# Reading a nanobody interface with a DivIVA domain-containing protein

The target, a DivIVA domain-containing protein from Agrococcus: MLTADDVISARFATTRFGPGYDMDAVDDFLDRVARTLRAYAEHDGDGIELLAADIPAQRFSVTTFREGYAQLEVDDFLDRAETALRALEAAALRGPAGA

The starting nanobody: EVQLVESGGGLVQPGGSLRLSCAASGFTKSAIFESWVRQAPGKGLEWIGRILGSGSTSYNPSLESLVTISRDNSKNTLYLQMNSLRAEDTATYYCARLVFLPGSPSPGGMFYWGQGTTVTVSS

The two are predicted to dock like this:
Amino acid sequence: MLTADDVISARFATTRFGPGYDMDAVDDFLDRVARTLRAYAEHDGDGIELLAADIPAQRFSVTTFREGYAQLEVDDFLDRAETALRALEAAALRGPAGA
Amino acid sequence: EVQLVESGGGLVQPGGSLRLSCAASGFTKSAIFESWVRQAPGKGLEWIGRILGSGSTSYNPSLESLVTISRDNSKNTLYLQMNSLRAEDTATYYCARLVFLPGSPSPGGMFYWGQGTTVTVSS
């Protein structure tokens, strides 16, 4: 399952020509994902910043004539992040001992 | 013992505003999320909105312009501000809280509901 450290370590190809996602916007959003994943790992509710459903709802500005992150790589990574957050949310809702 | 108690309900005229409170006591961990839900007479449950442990909020799109959820951590109290109230807003309003299990190594949580507070919007 994707971890906070995996998100922090993520690297994406950049676009030289053609559209990419705004790198600052992606980095800022991934920081929120990482903090949320860490909050689950540490049982620190104060660090829960987003839900799995927020990931497909997120929109990034697309760059033209500037370097950006390769959209397919970011999209694939965010799919992994959504899957991890959905698993954590489901586990939290199941309660103790599989009840 | 853990407890959620809603208050602030009552009779209000159409067009009016009302702030509901949900006082939490006995919890040792911060919430994964807190939520407001309502049930109109003879209807099912309707989700109003949610506030995450960080303070991030999300709302039912049909209610988003009319409601605001906030939290005062120093009072351990969740609020629901409702504006421009209409007869269809007559309902029992509940708060709910999901918290991490104390002492558990698993990511599991425990879900708590309050008993509700009733809002009646009538002339």
């Amino acid at each position: 399952m994707l971890t906070a450290d995996d998100v922090i370590s993520a690297r994406f190809a950049t676009t030289r020509f053609g559209p990419g996602y705004d790198m600052d916007a992606v980095d800022d959003f991934l920081d929120r994902v990482a903090r949320t994943l860490r909050a689950y790992a540490e049982h620190d509710g104060d660090g829960i910043e987003l839900l799995a459903a927020d990931i497909p709802a997120q929109r990034f500005s697309v760059t033209t004539f500037r370097e950006g992150y390769a959209q397919l790589e970011v999209d694939d990574f965010l799919d992994r992040a959504e899957t991890a957050l959905r698993a954590l949310e489901a586990a939290a809702l199941r309660g103790p001992a599989g009840a | 013992e853990v407890q959620l108690v809603e208050s602030g309900g009552g009779l209000v005229q159409p067009g009016g505003s009302l702030r509901l409170s949900c006082a939490a006591s006995g919890f040792t961990k911060s919430a994964i999320f807190e939520s407001w839900v309502r049930q109109a007479p003879g209807k099912g449950l309707e989700w109003i909105g949610r506030i995450l442990g960080s303070g991030s909020t999300s709302y039912n799109p049909s209610l988003e312009s009319l409601v605001t959820i906030s939290r005062d951590n120093s009072k351990n109290t969740l609020y629901l501000q409702m504006n421009s109230l209409r007869a269809e807003d007559t309902a029992t309003y509940y708060c709910a809280r999901l918290v991490f299990l104390p002492g558990s190594p698993s990511p599991g949580g425990m879900f708590y509901w309050g008993q509700g507070t009733t809002v009646t919007v009538s002339s």

The site joins two stretches of target helix and loop, mainly Tyr40 to Leu51 and Leu88 to Pro96. The binder's CDR1 and CDR2 loops meet the first, while CDR3 reaches both. Numbering is sequential along each chain and follows no antibody scheme. Every substitution is in the binder.

All structures and changes in binding here are predicted, not measured.

## R50N, S56T and P105R

How does the starting design respond to R50N and S56T in CDR2, with P105R in CDR3?

Result: The variant ranks lower. Originally, binder Arg50 rests against target Leu51, while Ser56 and Pro105 only graze the target. The variant cannot be placed reliably, so contacts do not explain the drop.

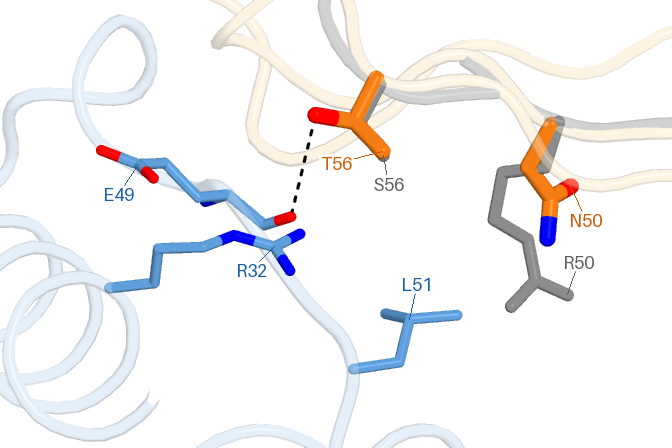
S56T and R50N near target Arg32, Glu49 and Leu51, with old side chains gray, new ones orange and target residues blue. Here and below, any dashes link polar atoms that lie close in one sampled model; the text follows the consensus of the predictions, so the two can differ.

## I32M, G53Y and F100I

What follows from I32M, G53Y and F100I, one in each CDR?

Result: Predicted binding diminishes sharply, and the pose becomes uncertain. In the starting design, binder Phe100 lies against target Tyr40, His43 and Gly45, while binder Ile32 and Gly53 make marginal contact. Isoleucine may replace the flat ring poorly, though the substitutions cannot be separated.

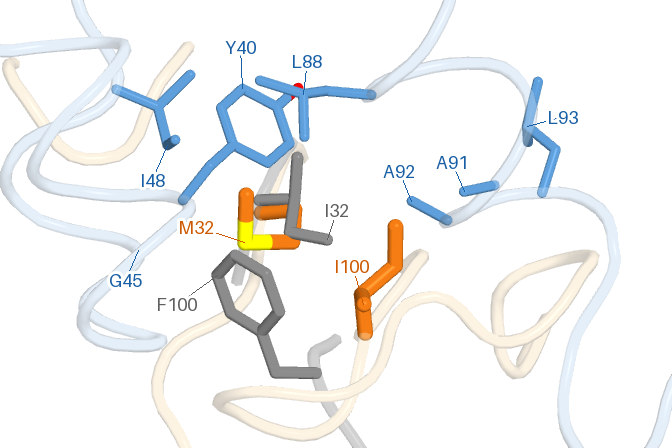
F100I and I32M overlaid on the earlier pose, near target Tyr40, Gly45, Ile48 and Ala92.

## I32L, L101A and G109A

Where does I32L in CDR1 rank when joined by L101A and G109A in CDR3?

Result: It ranks lower than the starting design. There, binder Leu101 touches target Pro96, and binder Gly109 shares a backbone hydrogen bond with target Ala92. Without a dependable pose, the fate of these contacts is unknown.

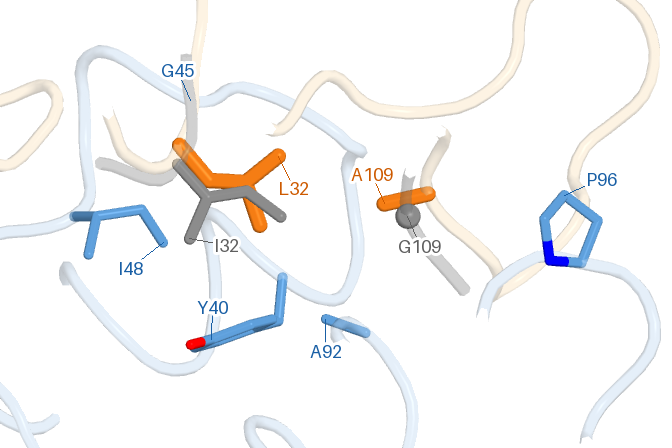
I32L and G109A with target Tyr40, Ile48, Ala92 and Pro96.

## S54G and S106G

What happens with S54G in CDR2 and S106G in CDR3?

Result: The pair is predicted to boost binding greatly, and this variant becomes the current lead. Binder position 54 loses a side-chain hydrogen bond to target Ile48 and its contact with Glu49, but keeps its backbone bond to Ile48. Binder Gly106 retains the bond to target His43, and binder Phe100 gains contact with target Ile48. Glycine may let the loops settle more comfortably; neither substitution is isolated.

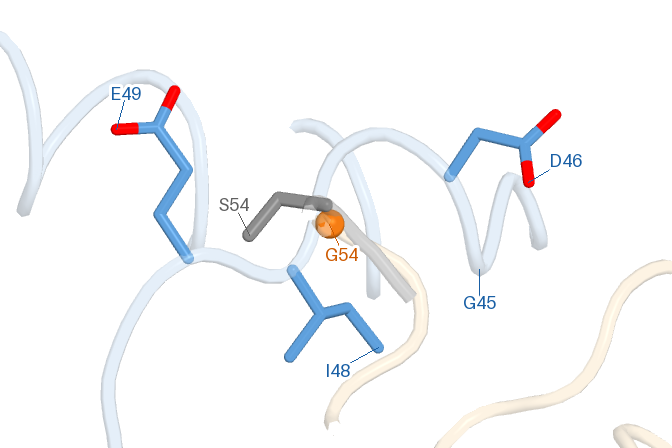
S54G beside target Gly45, Asp46, Ile48 and Glu49.

## K29Y and L98W

How do K29Y in CDR1 and L98W in CDR3 affect the current lead?

Result: The variant ranks far lower and has no reliable pose. In the lead, binder Lys29 only brushes target His43, whereas binder Leu98 fits against target Ala92 and Leu93. Tryptophan may be too bulky for that nonpolar patch.

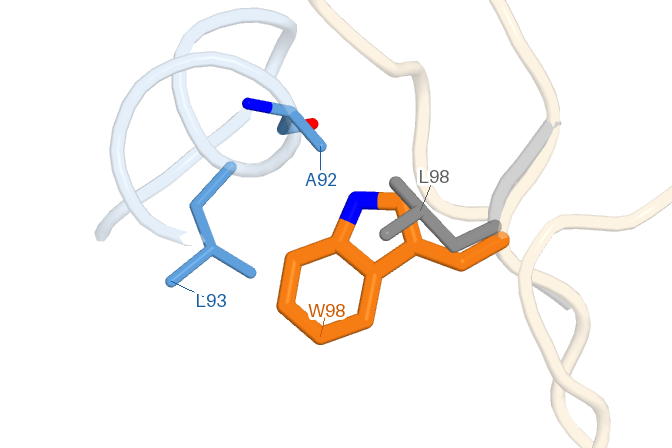
L98W beside target Ala92 and Leu93.

## F33L, L101A and G109A

What if L101A and G109A come with F33L in CDR1?

Result: Predicted binding is essentially unchanged, and the current lead stays. Binder Leu33 loses a faint contact with target Leu93. Binder Ala101 still reaches target Pro96, and binder Ala109 keeps the backbone bond to target Ala92 while adding packing there. Elsewhere, binder Leu98 leaves Ala92, and Phe100 trades target Ile48 for Gly45. This tolerance casts suspicion on I32L in the earlier trio, although the backgrounds differ.

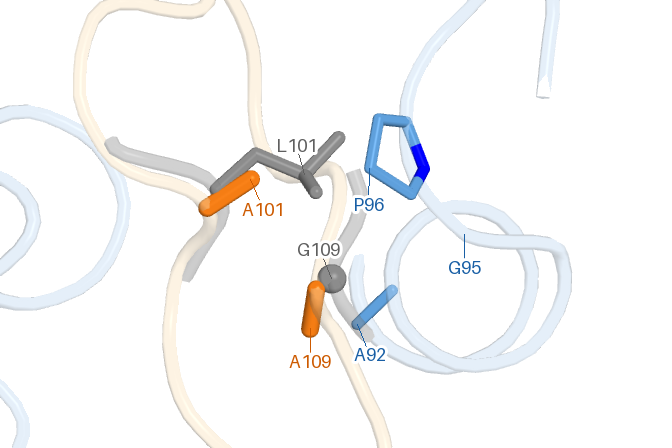
G109A and L101A near target Ala92, Gly95 and Pro96.

## L52I, F100E and G109H

How does L52I in CDR2 fare alongside F100E and G109H in CDR3?

Result: The combination is predicted to diminish binding greatly. In the lead, binder Leu52 lies along target Glu49 to Leu51, and binder Phe100 meets target Tyr40, His43 and Ile48. Burying a charged glutamate there could be costly, but the variant's pose is too uncertain to tell.

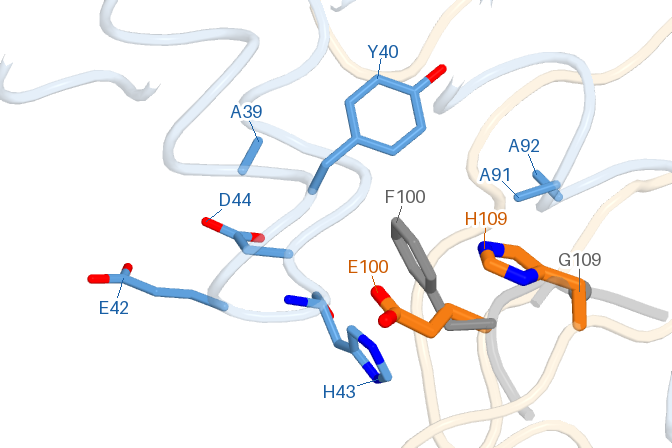
G109H and F100E overlaid on the earlier pose, near target Tyr40, His43, Asp44 and Ala92.

## G54H, S56Y and G109R

What do G54H and S56Y in CDR2 do together with G109R in CDR3?

Result: This variant ranks far lower. The lead's Gly54 and Gly109 bond to the backbones of target Ile48 and Ala92, respectively, and its Ser56 skims target Glu49. Large side chains may obstruct such close approaches, though no trustworthy pose shows this.

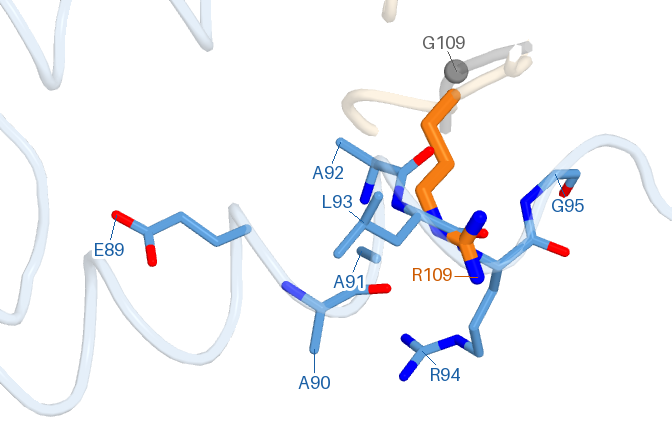
G109R overlaid on the earlier pose, beside target Glu89 through Gly95.

## K29G, R50L and G108Y

Where do K29G, R50L and G108Y, spread over the three CDRs, place the design?

Result: It ranks higher and becomes the current lead. Binder Gly108 hardly reaches the target, but Tyr108 lies against target Ala91, Gly95 and Pro96, a surface suited to a flat ring. Binder Gly29 has no steady contact, and Leu50, like the arginine it replaces, only grazes target Leu51.

Binder Ser30 and Phe100 also gain contact with target Asp44, binder Ser56 bonds to the backbone of target Glu49, and binder Pro107 leaves target Ala91. The tyrosine is a plausible contributor but is not tested alone.

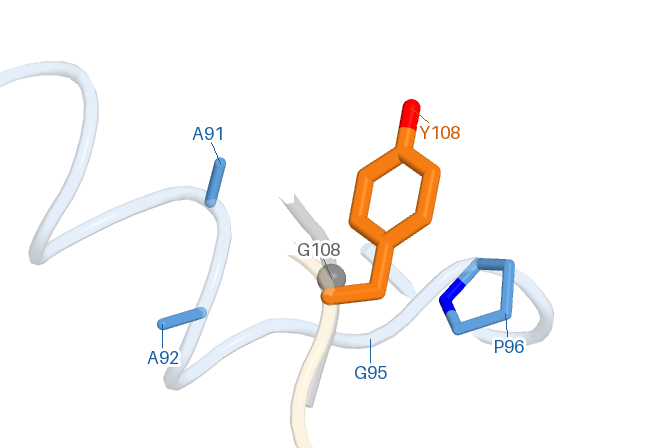
G108Y with target Ala91, Ala92, Gly95 and Pro96.

## G54E and P107Y

What is the effect of G54E in CDR2 with P107Y in CDR3?

Result: Predicted binding diminishes steeply. The lead's Gly54 bonds to the backbones of target Gly45 and Ile48. Glu54 keeps only the latter bond and sits against target Glu49, where like charges probably repel. Binder Tyr107 keeps proline's contact with target Leu88 and adds Tyr40, Ala41 and a backbone bond to Ala92. However, binder Ser30 loses target Asp44, and binder Ile32 loses target Tyr40.

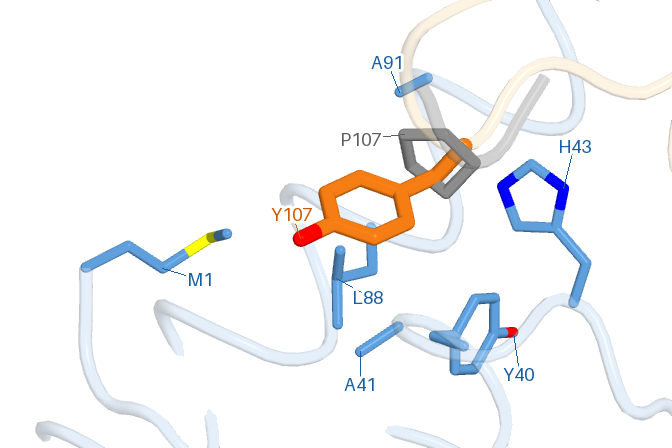
P107Y among target Tyr40, Ala41, Leu88 and Ala91.

## F33P and G55A

How does a variant with F33P in CDR1 and G55A in CDR2 compare?

Result: It ranks far below the current lead. Binder Phe33 rests on target Leu93, whereas Pro33 meets target Ile48, and binder Ala55 loses glycine's faint contact with Ile48. The pose shifts, creating some contacts but separating binder Ser30 from target Asp44 and its bond to Gly45, and binder Ile32 from target Tyr40. Proline's restricted backbone may distort CDR1.

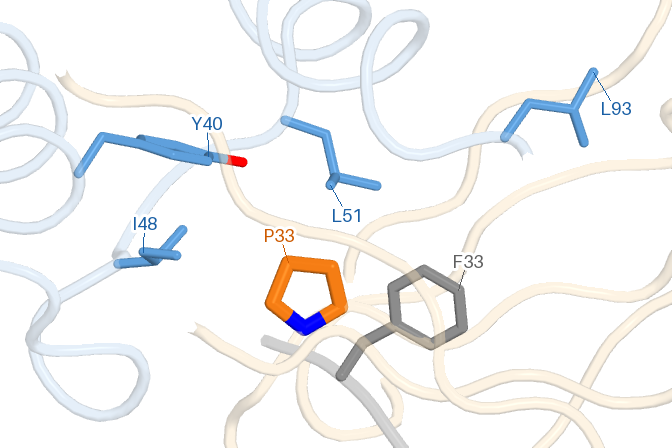
F33P near target Tyr40, Ile48, Leu51 and Leu93.

## G54Y and Y108I

What comes of pairing G54Y in CDR2 with Y108I in CDR3?

Result: The pair is predicted to diminish binding. Binder Tyr54 gains contact with target Glu49 but loses the backbone bond to Gly45. Binder Ile108 covers target Gly95 and Pro96 without reaching Ala91. Either loss could matter, and a new contact between binder Met110 and target Pro96 apparently does not compensate.

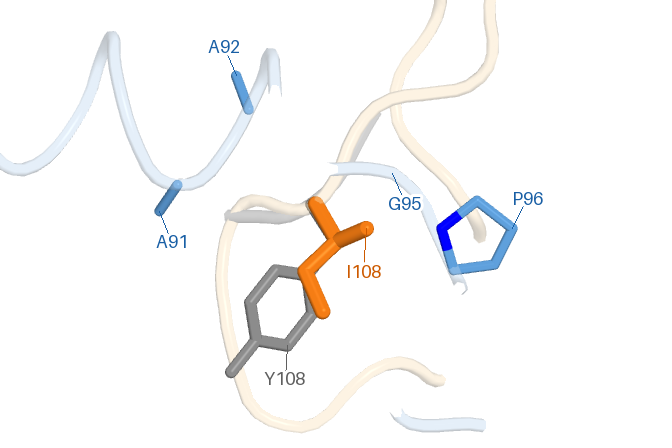
Y108I beside target Ala91, Ala92, Gly95 and Pro96.

## G55K and F100P

How does the current lead respond to G55K in CDR2 and F100P in CDR3?

Result: The variant ranks much lower, with its placement unresolved. Binder Gly55 is peripheral in the lead, but Phe100 spans target Tyr40, His43, Asp44, Gly45 and Ile48. Proline is unlikely to fill that space and may also bend the loop.

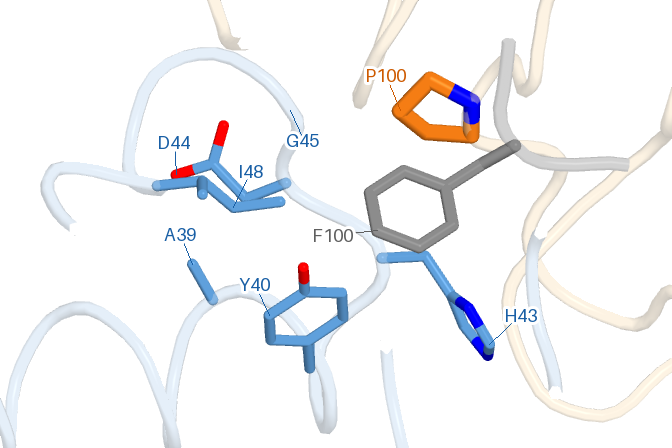
F100P among target Tyr40, His43, Asp44, Gly45 and Ile48.

## L52K, L98E and S104R

What happens with L52K in CDR2, plus L98E and S104R in CDR3?

Result: Binding is predicted to diminish greatly, and no dependable pose emerges. The lead's Leu52 covers target Ile48 to Leu51, its Leu98 meets target Ala92 and Leu93, and its Ser104 just brushes target His43. Charged side chains probably suit the two largely nonpolar patches poorly.

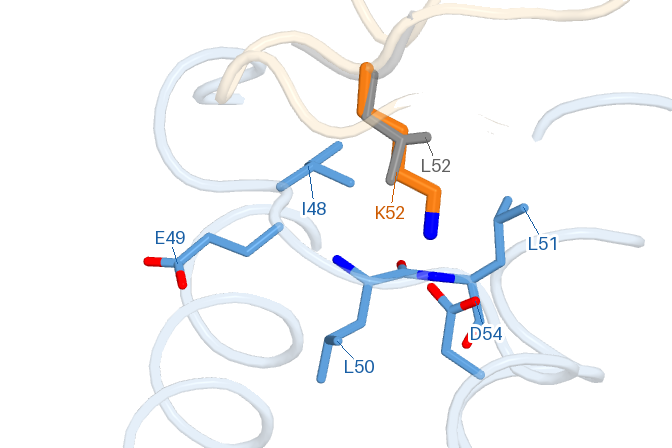
L52K overlaid on the earlier pose, near target Ile48, Glu49, Leu50 and Leu51.

## F33L and F100Y

Where does F33L in CDR1 rank with F100Y in CDR3?

Result: The variant ranks far lower. Binder Leu33 loses target Leu93, and binder Tyr100 retains only target His43. Binder Ile32 and Pro107 also lose target Tyr40 and Leu88, respectively. The added hydroxyl may not fit. F33L appears tolerated in an earlier combination, but Phe33 packs more closely in this lead, so both substitutions may contribute.

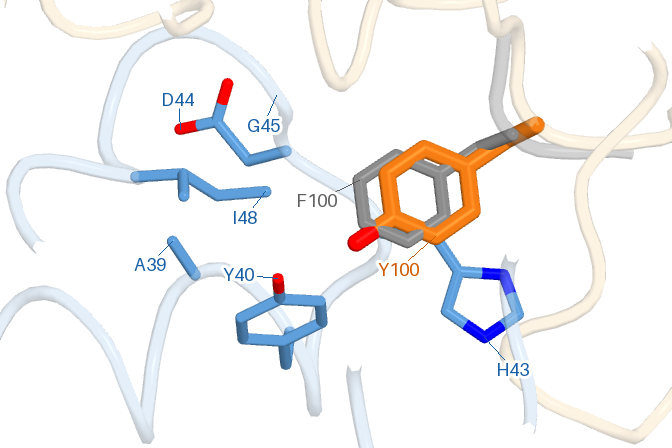
F100Y with target Tyr40, His43, Asp44, Gly45 and Ile48.

## G53E and L101W

What do G53E in CDR2 and L101W in CDR3 change?

Result: They are predicted to diminish binding sharply. In the lead, binder Gly53 sits near target Gly45, Asp46 and Ile48, and binder Leu101 meets target Pro96. Repulsion from Asp46 or crowding by tryptophan is plausible, but the uncertain pose leaves the cause open.

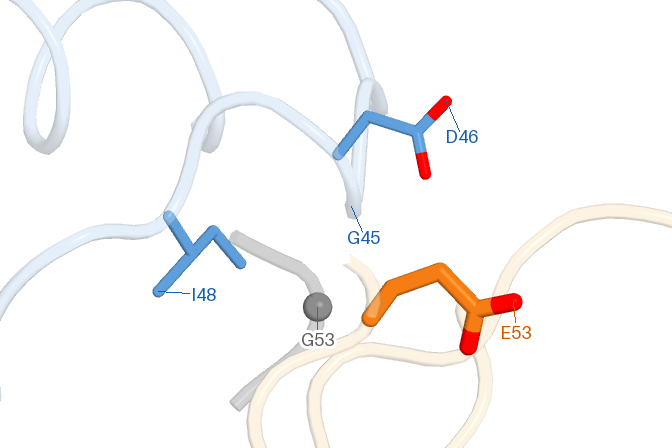
G53E near target Gly45, Asp46 and Ile48.

## The final design and what the target favors

The best design carries K29G, R50L, S54G, S106G and G108Y. It ranks far higher than the start, and its interface is predicted with confidence.

Its sequence: EVQLVESGGGLVQPGGSLRLSCAASGFTGSAIFESWVRQAPGKGLEWIGLILGGGSTSYNPSLESLVTISRDNSKNTLYLQMNSLRAEDTATYYCARLVFLPGSPGPYGMFYWGQGTTVTVSS

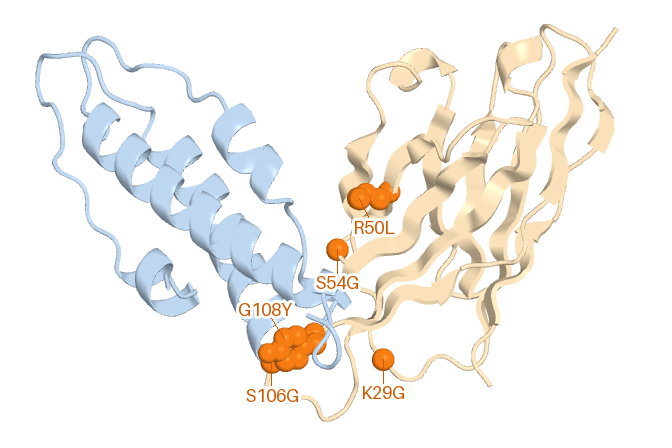
The final complex, with the target pale blue, the binder pale orange and side chains that differ from the start as orange spheres.

The predictions favor a largely hydrophobic binder surface bridging both target stretches. Phenylalanine at binder position 100 covers target Tyr40, His43 to Gly45, and Ile48; every variant replacing it ranks far lower, though each carries other substitutions. Leucine suits binder position 52, against target Ile48 to Leu51, and position 98, against target Ala92 and Leu93. Binder Tyr108 extends coverage over target Ala91, Gly95 and Pro96, while binder Ile32, Phe33, Leu101 and Pro107 add nonpolar packing.

Where the binder's backbone makes hydrogen bonds, the predictions favor small residues: glycine at 54 and 106, and glycine or alanine at 109. Binder Ser30 and Ser56 supply further bonds to the target backbone. The rankings argue against bulk at 54 or 109, charge at 52, 98 or 100, proline at 33 or 100, and acidic side chains near target Asp46 and Glu49.